A leucine on one helix of the target, a response regulatory domain-containing protein from the Telluria group, lies amid nonpolar side chains, with arginines on one flank and a methionine-bearing loop on the other. A 64-residue minibinder faces this site with its second and third helices.

Target sequence: MSTQEPGAAAASPLRVLLLDDDPFMLALLEDMLDDLSERLGSVDVASATSAKAALALVGQAPRDLLVCDLSMPDMDGIEFLRLVAEGHYQGAVVLLSGMDAGVLRAAERLAMAQGLAILGACRKPVAPAALGELVAQALARRGP

Starting binder: GPLTKEEAAELARREGAERVEELRREGRREKARDVRNLAKAIAETPSGTAERLEEIFEELLKDA

Folding the sequences together gives this model.
Amino acid sequence: MSTQEPGAAAASPLRVLLLDDDPFMLALLEDMLDDLSERLGSVDVASATSAKAALALVGQAPRDLLVCDLSMPDMDGIEFLRLVAEGHYQGAVVLLSGMDAGVLRAAERLAMAQGLAILGACRKPVAPAALGELVAQALARRGP
Amino acid sequence: GPLTKEEAAELARREGAERVEELRREGRREKARDVRNLAKAIAETPSGTAERLEEIFEELLKDA
Repeated sequence: MSTQEPGAAAASPLRVLLLDDDPFMLALLEDMLDDLSERLGSVDVASATSAKAALALVGQAPRDLLVCDLSMPDMDGIEFLRLVAEGHYQGAVVLLSGMDAGVLRAAERLAMAQGLAILGACRKPVAPAALGELVAQALARRGP
Repeated sequence: GPLTKEEAAELARREGAERVEELRREGRREKARDVRNLAKAIAETPSGTAERLEEIFEELLKDA
């Protein structure tokens, strides 16, 4: 049911950036977000398979939510988060994790120390309900 | 006493590298990669206090 905005100044779509080096994971996440948009409102999704590409996308348009895989070759996800924090990114961040729990906790604490608003982590495989809860939090944080 | 931020960064680089090699010898390739990446990020972080970064680094080195 995608008719929730019948005539007021329409709420803008939630602007989501997905970062994961696995294109099958990106496709899965895009499908999950499309399904969630039926209940939570429209989302504008961009995807990147490298930190360099993700930074270019952040530079093109503001984002409300970054969903960032940390288990990538060559430190792409961690480096991406450092650079967006240096750029004073104001939106929310969700971490994807295939990481060991201790490593994930250190990553979360580091990102928070860098000034990022970390909403939480989704363990892979990503459950749609878990992602939905975090997307709802990002919507509430941003406002209309 | 407590480490300076520069001393914490050097500790992160040195002890991180040692832990990475240990994990590689144990065949734990994915964790070794993640530890290397995070130790580097901790060492390069300009914000935060030395105490906070040291605590994050100690959490990273735990084998859990």

Every structure here is computed, and each edit's effect is inferred from the modelled interface rather than measured. Each mutant is compared with the working design, the best binder so far.

Problem: Binder L38, on helix 2, rests against target I78, V103 and A107. Does L38A gain or lose predicted affinity?

Solution: It loses a great deal. The mutant has no reliable pose, but alanine probably leaves a hollow between nonpolar surfaces.

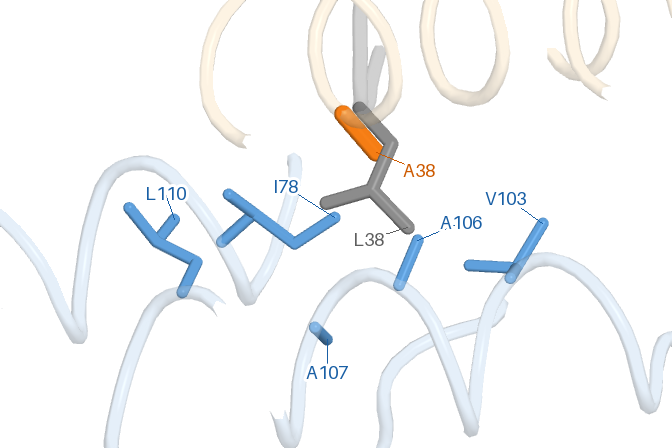
L38A is shown with the old side chain gray, the new one orange, and target I78, V103, A106, A107 and L110 blue. Only one of the repeated predictions is pictured each time, with dashes for its possible hydrogen bonds; the text counts only contacts that most of the models share.

Problem: Binder I42, on helix 2, touches target L110. What verdict would you give I42Y?

Solution: Unfavourable; predicted binding falls sharply. The binder's placement becomes uncertain, perhaps because the tyrosine ring is too bulky here.

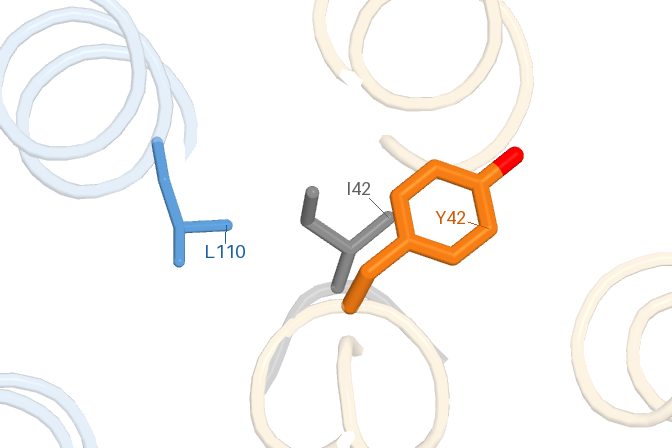
I42Y is shown beside target L110.

Problem: Binder A41, on helix 2, only grazes target M75, I78 and L110. Is A41I a stronger binder?

Solution: No, it is predicted to be far weaker. No dependable pose emerges; a branched side chain may wedge the surfaces apart.

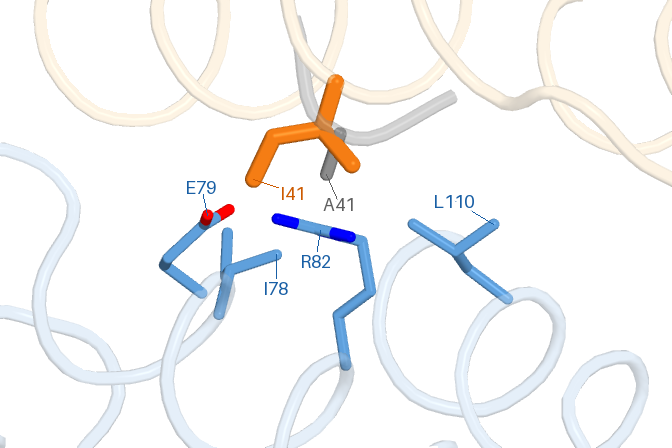
A41I is shown with target I78, E79, R82 and L110.

Problem: Binder N37, on helix 2, leans on target M75. Does N37A gain or lose affinity?

Solution: It loses predicted affinity. Its contacts are unresolved, though alanine is plausibly too short to reach the target loop.

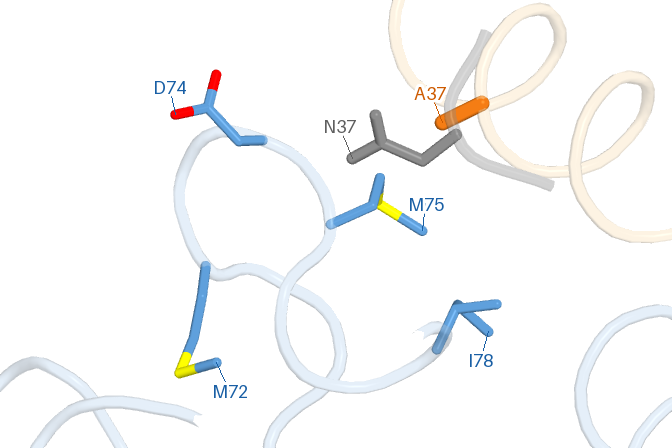
N37A is shown with target M72, D74, M75 and I78.

Problem: L38R puts arginine where the binder's leucine meets target I78, V103 and A107. What is your verdict?

Solution: Strongly unfavourable for predicted binding, with no settled pose. Burying a charge is probably costly, and together with L38A this suggests a need for nonpolar bulk.

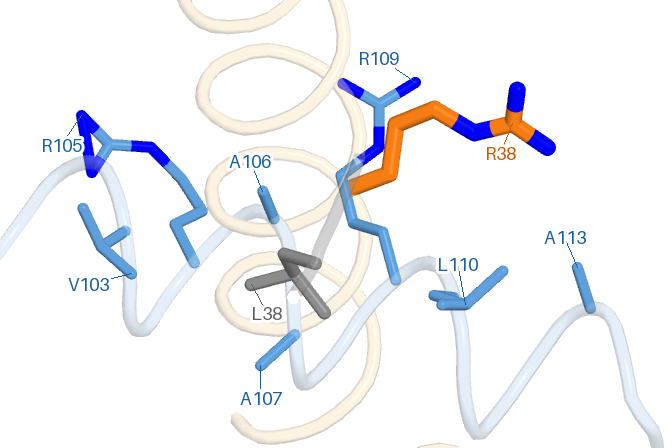
L38R is laid onto the working design's pose, near target V103, A106, A107 and L110.

Problem: Binder E55, on helix 3, forms a salt bridge with target R109. Does E55H bind more strongly?

Solution: No, it is modelled as much weaker. The pose is unreliable, but histidine, being mostly neutral, presumably forfeits the charge pairing.

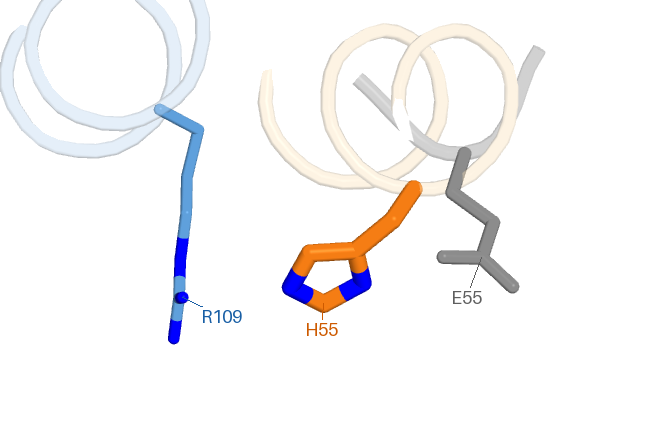
E55H is shown beside target R109.

Problem: E55V swaps the same partner of target R109 for valine. Does affinity rise or fall?

Solution: Predicted affinity falls, again without a trustworthy pose. Both replacements remove the negative charge, the likely shared cause.

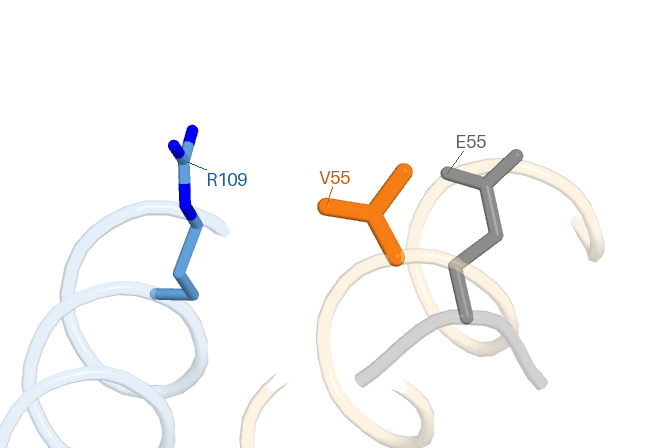
E55V is shown beside target R109.

Problem: Binder E30, on helix 2, has no consistent target contact. How would you judge E30Q?

Solution: Unfavourable; predicted binding goes down. The mutant cannot be placed with confidence, and contacts do not explain the loss.

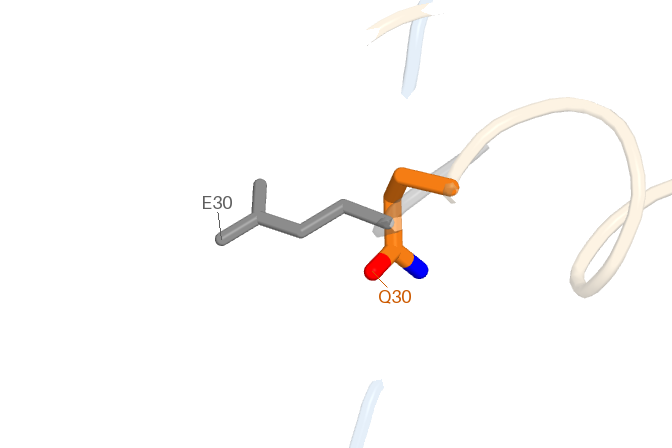
E30Q is shown with no target residue close enough to draw.

Problem: Binder E59, on helix 3, lies against target R105 and A106, forming a salt bridge with the arginine. Is E59Q stronger?

Solution: No, it is predicted to be weaker, and its pose is uncertain. Glutamine keeps roughly the same shape, so the charge probably matters.

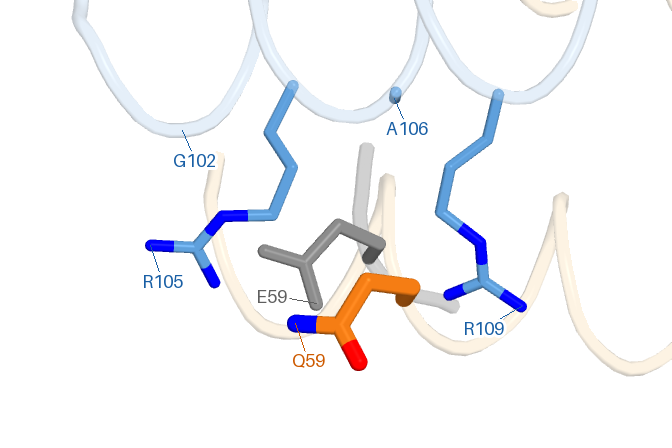
E59Q is shown with target G102, R105, A106 and R109.

Problem: N37R lengthens the binder side chain that touches target M75. Does it gain or lose affinity?

Solution: It gains predicted affinity and becomes the working design. R37 hydrogen-bonds to the backbone of target M72, P73 and M75 and rests against D76. Arginine's reach and hydrogen-bond donors seem well matched to this loop's carbonyls.

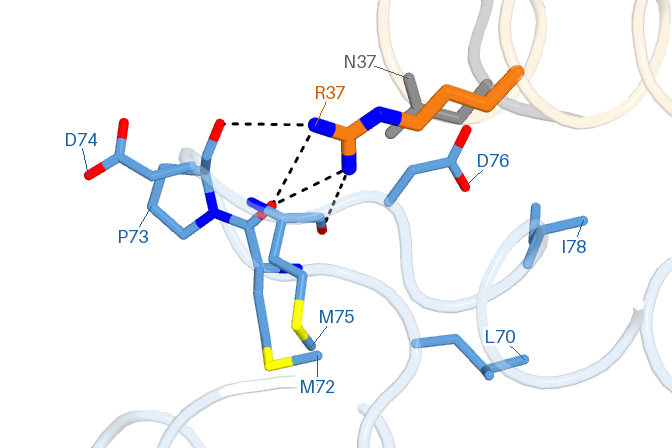
N37R is shown with target residues including M72, P73, M75 and D76.

Problem: Binder R52, on helix 3, contacts target A113. What verdict would you give the charge reversal R52E?

Solution: Favourable; predicted binding goes up, and the edit joins N37R in the working design. E52 has no lasting target contact, so direct interactions do not explain the gain. Negative charge may be more welcome near the arginine-bearing target helix.

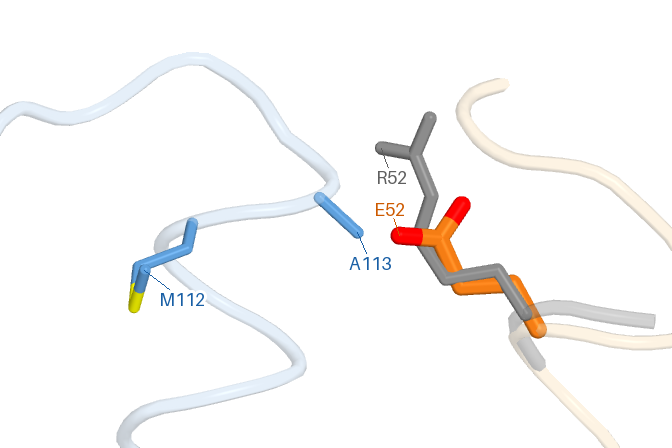
R52E is shown with target M112 and A113.

Problem: Binder E59 still pairs with target R105. Is E59Y a stronger binder?

Solution: No, its computed binding is weaker. Tyrosine touches target R105, A106 and R109 and hydrogen-bonds to R109, but the salt bridge is gone. As with E59Q, lost charge is the likely cost, and the added contacts apparently cannot repay it.

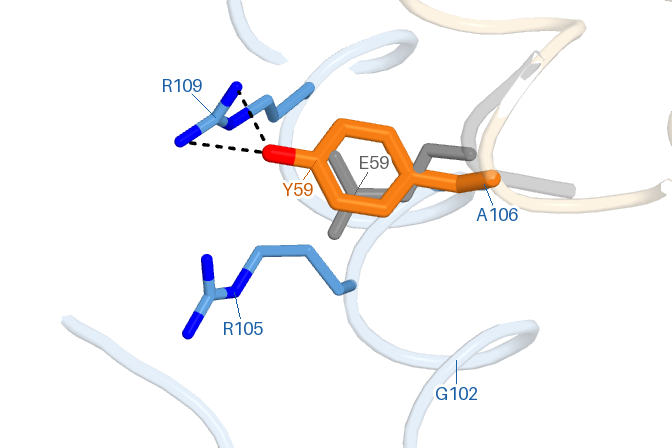
E59Y is shown with target G102, R105, A106 and R109.

Problem: Binder I56, on helix 3, nestles against target A106, R109 and L110. Does I56V gain or lose affinity?

Solution: It loses predicted affinity. Valine keeps those neighbours and binder E59 now touches target R109, but binder L38 parts from target V103, and binder T45 from target L110. Removing a methyl group seems to shift the wider fit.

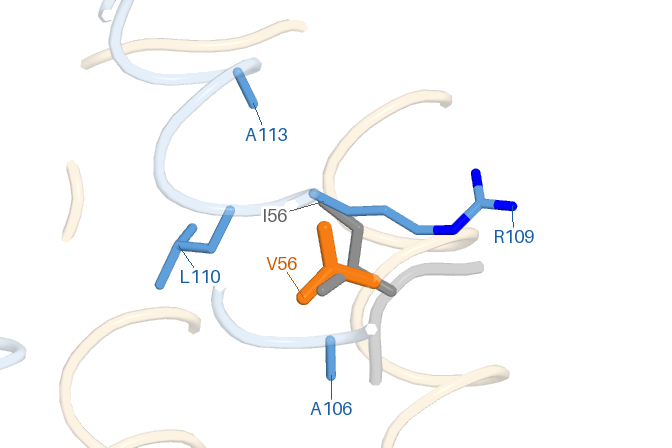
I56V is shown with target A106, R109, L110 and A113.

Problem: Binder R37 bonds to the backbone of target M72, P73 and M75 and touches D76. What is your verdict on R37F?

Solution: Unfavourable; predicted binding drops steeply. Phenylalanine finds no stable partner, binder R33 and D34 lose their hydrogen bonds to target S71, and binder L38 leaves target I78. Considering alanine and asparagine too, this position appears to reward length combined with hydrogen bonding.

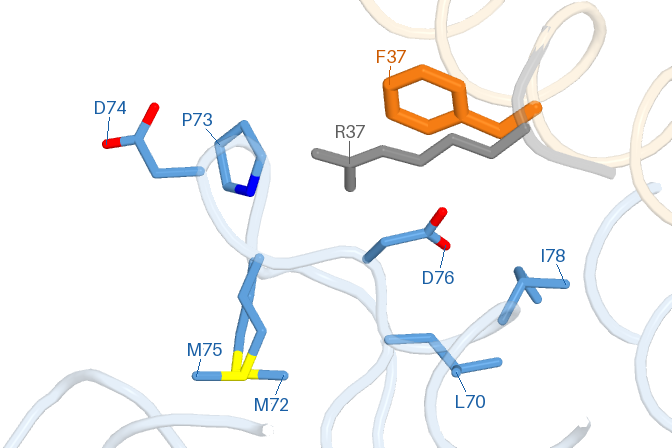
R37F is shown with target residues including M72, P73, M75, D76 and I78.

Problem: In the working design, R33 on helix 2 hydrogen-bonds to target S71 and touches P73. Is R33E stronger?

Solution: No, it is predicted to be far weaker. E33 makes no persistent contact, binder D34 lets go of target S71, and binder R37 loses its bonds to the backbone of target P73 and M75. Binder D34, R37 and T45 gain packing against target V103, M75 and R82, respectively. The arginine at 33 probably steadies the whole network along the loop.

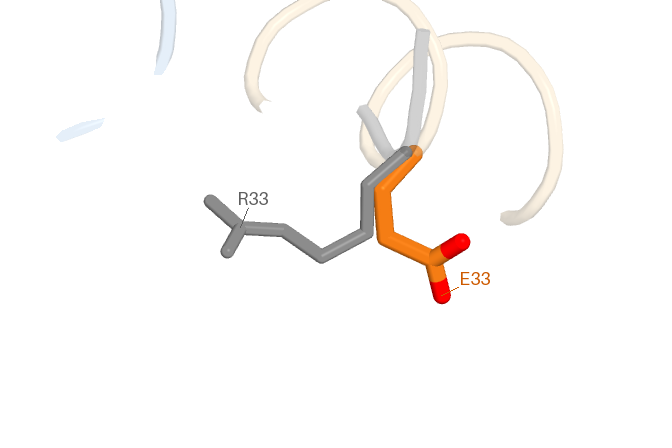
R33E is shown with the old binder laid onto the new pose and no target residue near enough to draw.

Problem: I56Q brings a polar amide to where the binder meets target A106, R109 and L110. Does affinity rise or fall?

Solution: Predicted affinity falls greatly. Glutamine retains target R109 and L110 but loses A106, while binder I42 separates from target L110. Alongside I56V, this suggests that both size and nonpolar character count.

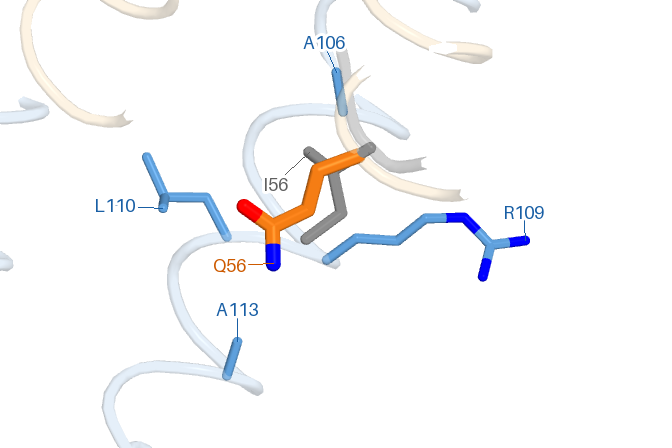
I56Q is shown with target A106, R109, L110 and A113.

Problem: Binder F57, on helix 3, makes no regular contact with the target. How would you judge F57K?

Solution: Favourable; predicted binding goes up, and the edit is kept. Lysine makes no regular contact either, so the interface offers no explanation. It may suit the binder's own helix better.

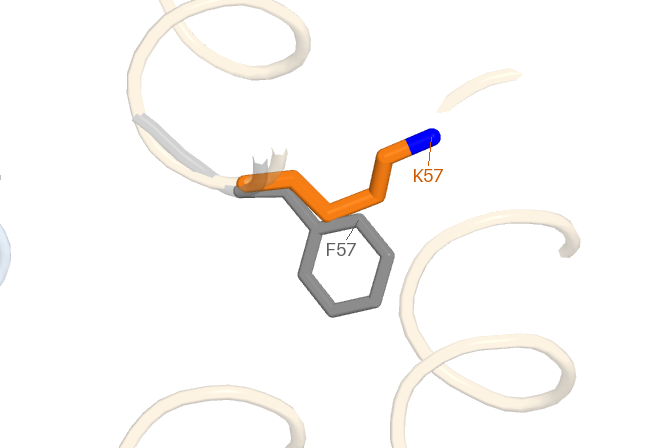
F57K is shown with no target residue close enough to draw.

The best design overall carries N37R, R52E and F57K. It has a confidently modelled interface and is predicted to bind far better than the start.

Final binder: GPLTKEEAAELARREGAERVEELRREGRREKARDVRRLAKAIAETPSGTAEELEEIKEELLKDA

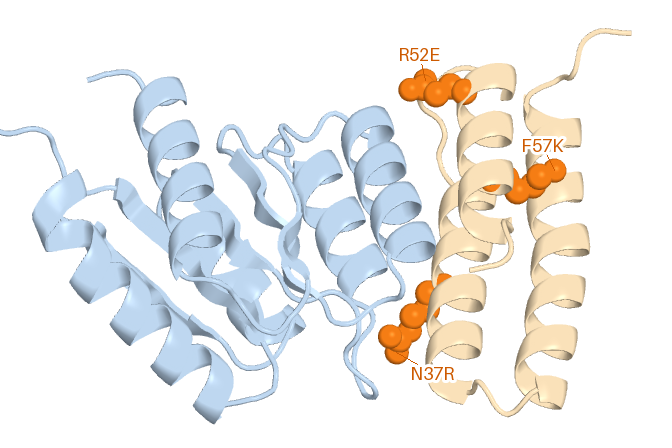
The whole complex shows the target in pale blue, the binder in pale orange, and binder R37, E52 and K57 as orange spheres.

The predictions favour a closely fitted nonpolar centre: binder L38 against target I78, V103 and A107, binder I42 against target L110, and binder I56 against target A106, R109 and L110, with a small alanine at binder position 41. Along the target loop from S71 to D76, they favour long hydrogen-bond donors, the binder's R33 and R37. Opposite target R109 and R105, they favour glutamates at binder positions 55 and 59, although the final model retains the salt bridge only at 55. Binder K31, D34, T45, S47 and L60 also line the interface, but their preferences are untested.

Away from direct contact, the predictions prefer binder E30, E52 and K57. They argue against shrinking or crowding the centre, putting polar groups into it, neutralising the glutamates that face the target's arginines, and giving up the donors that hold its loop.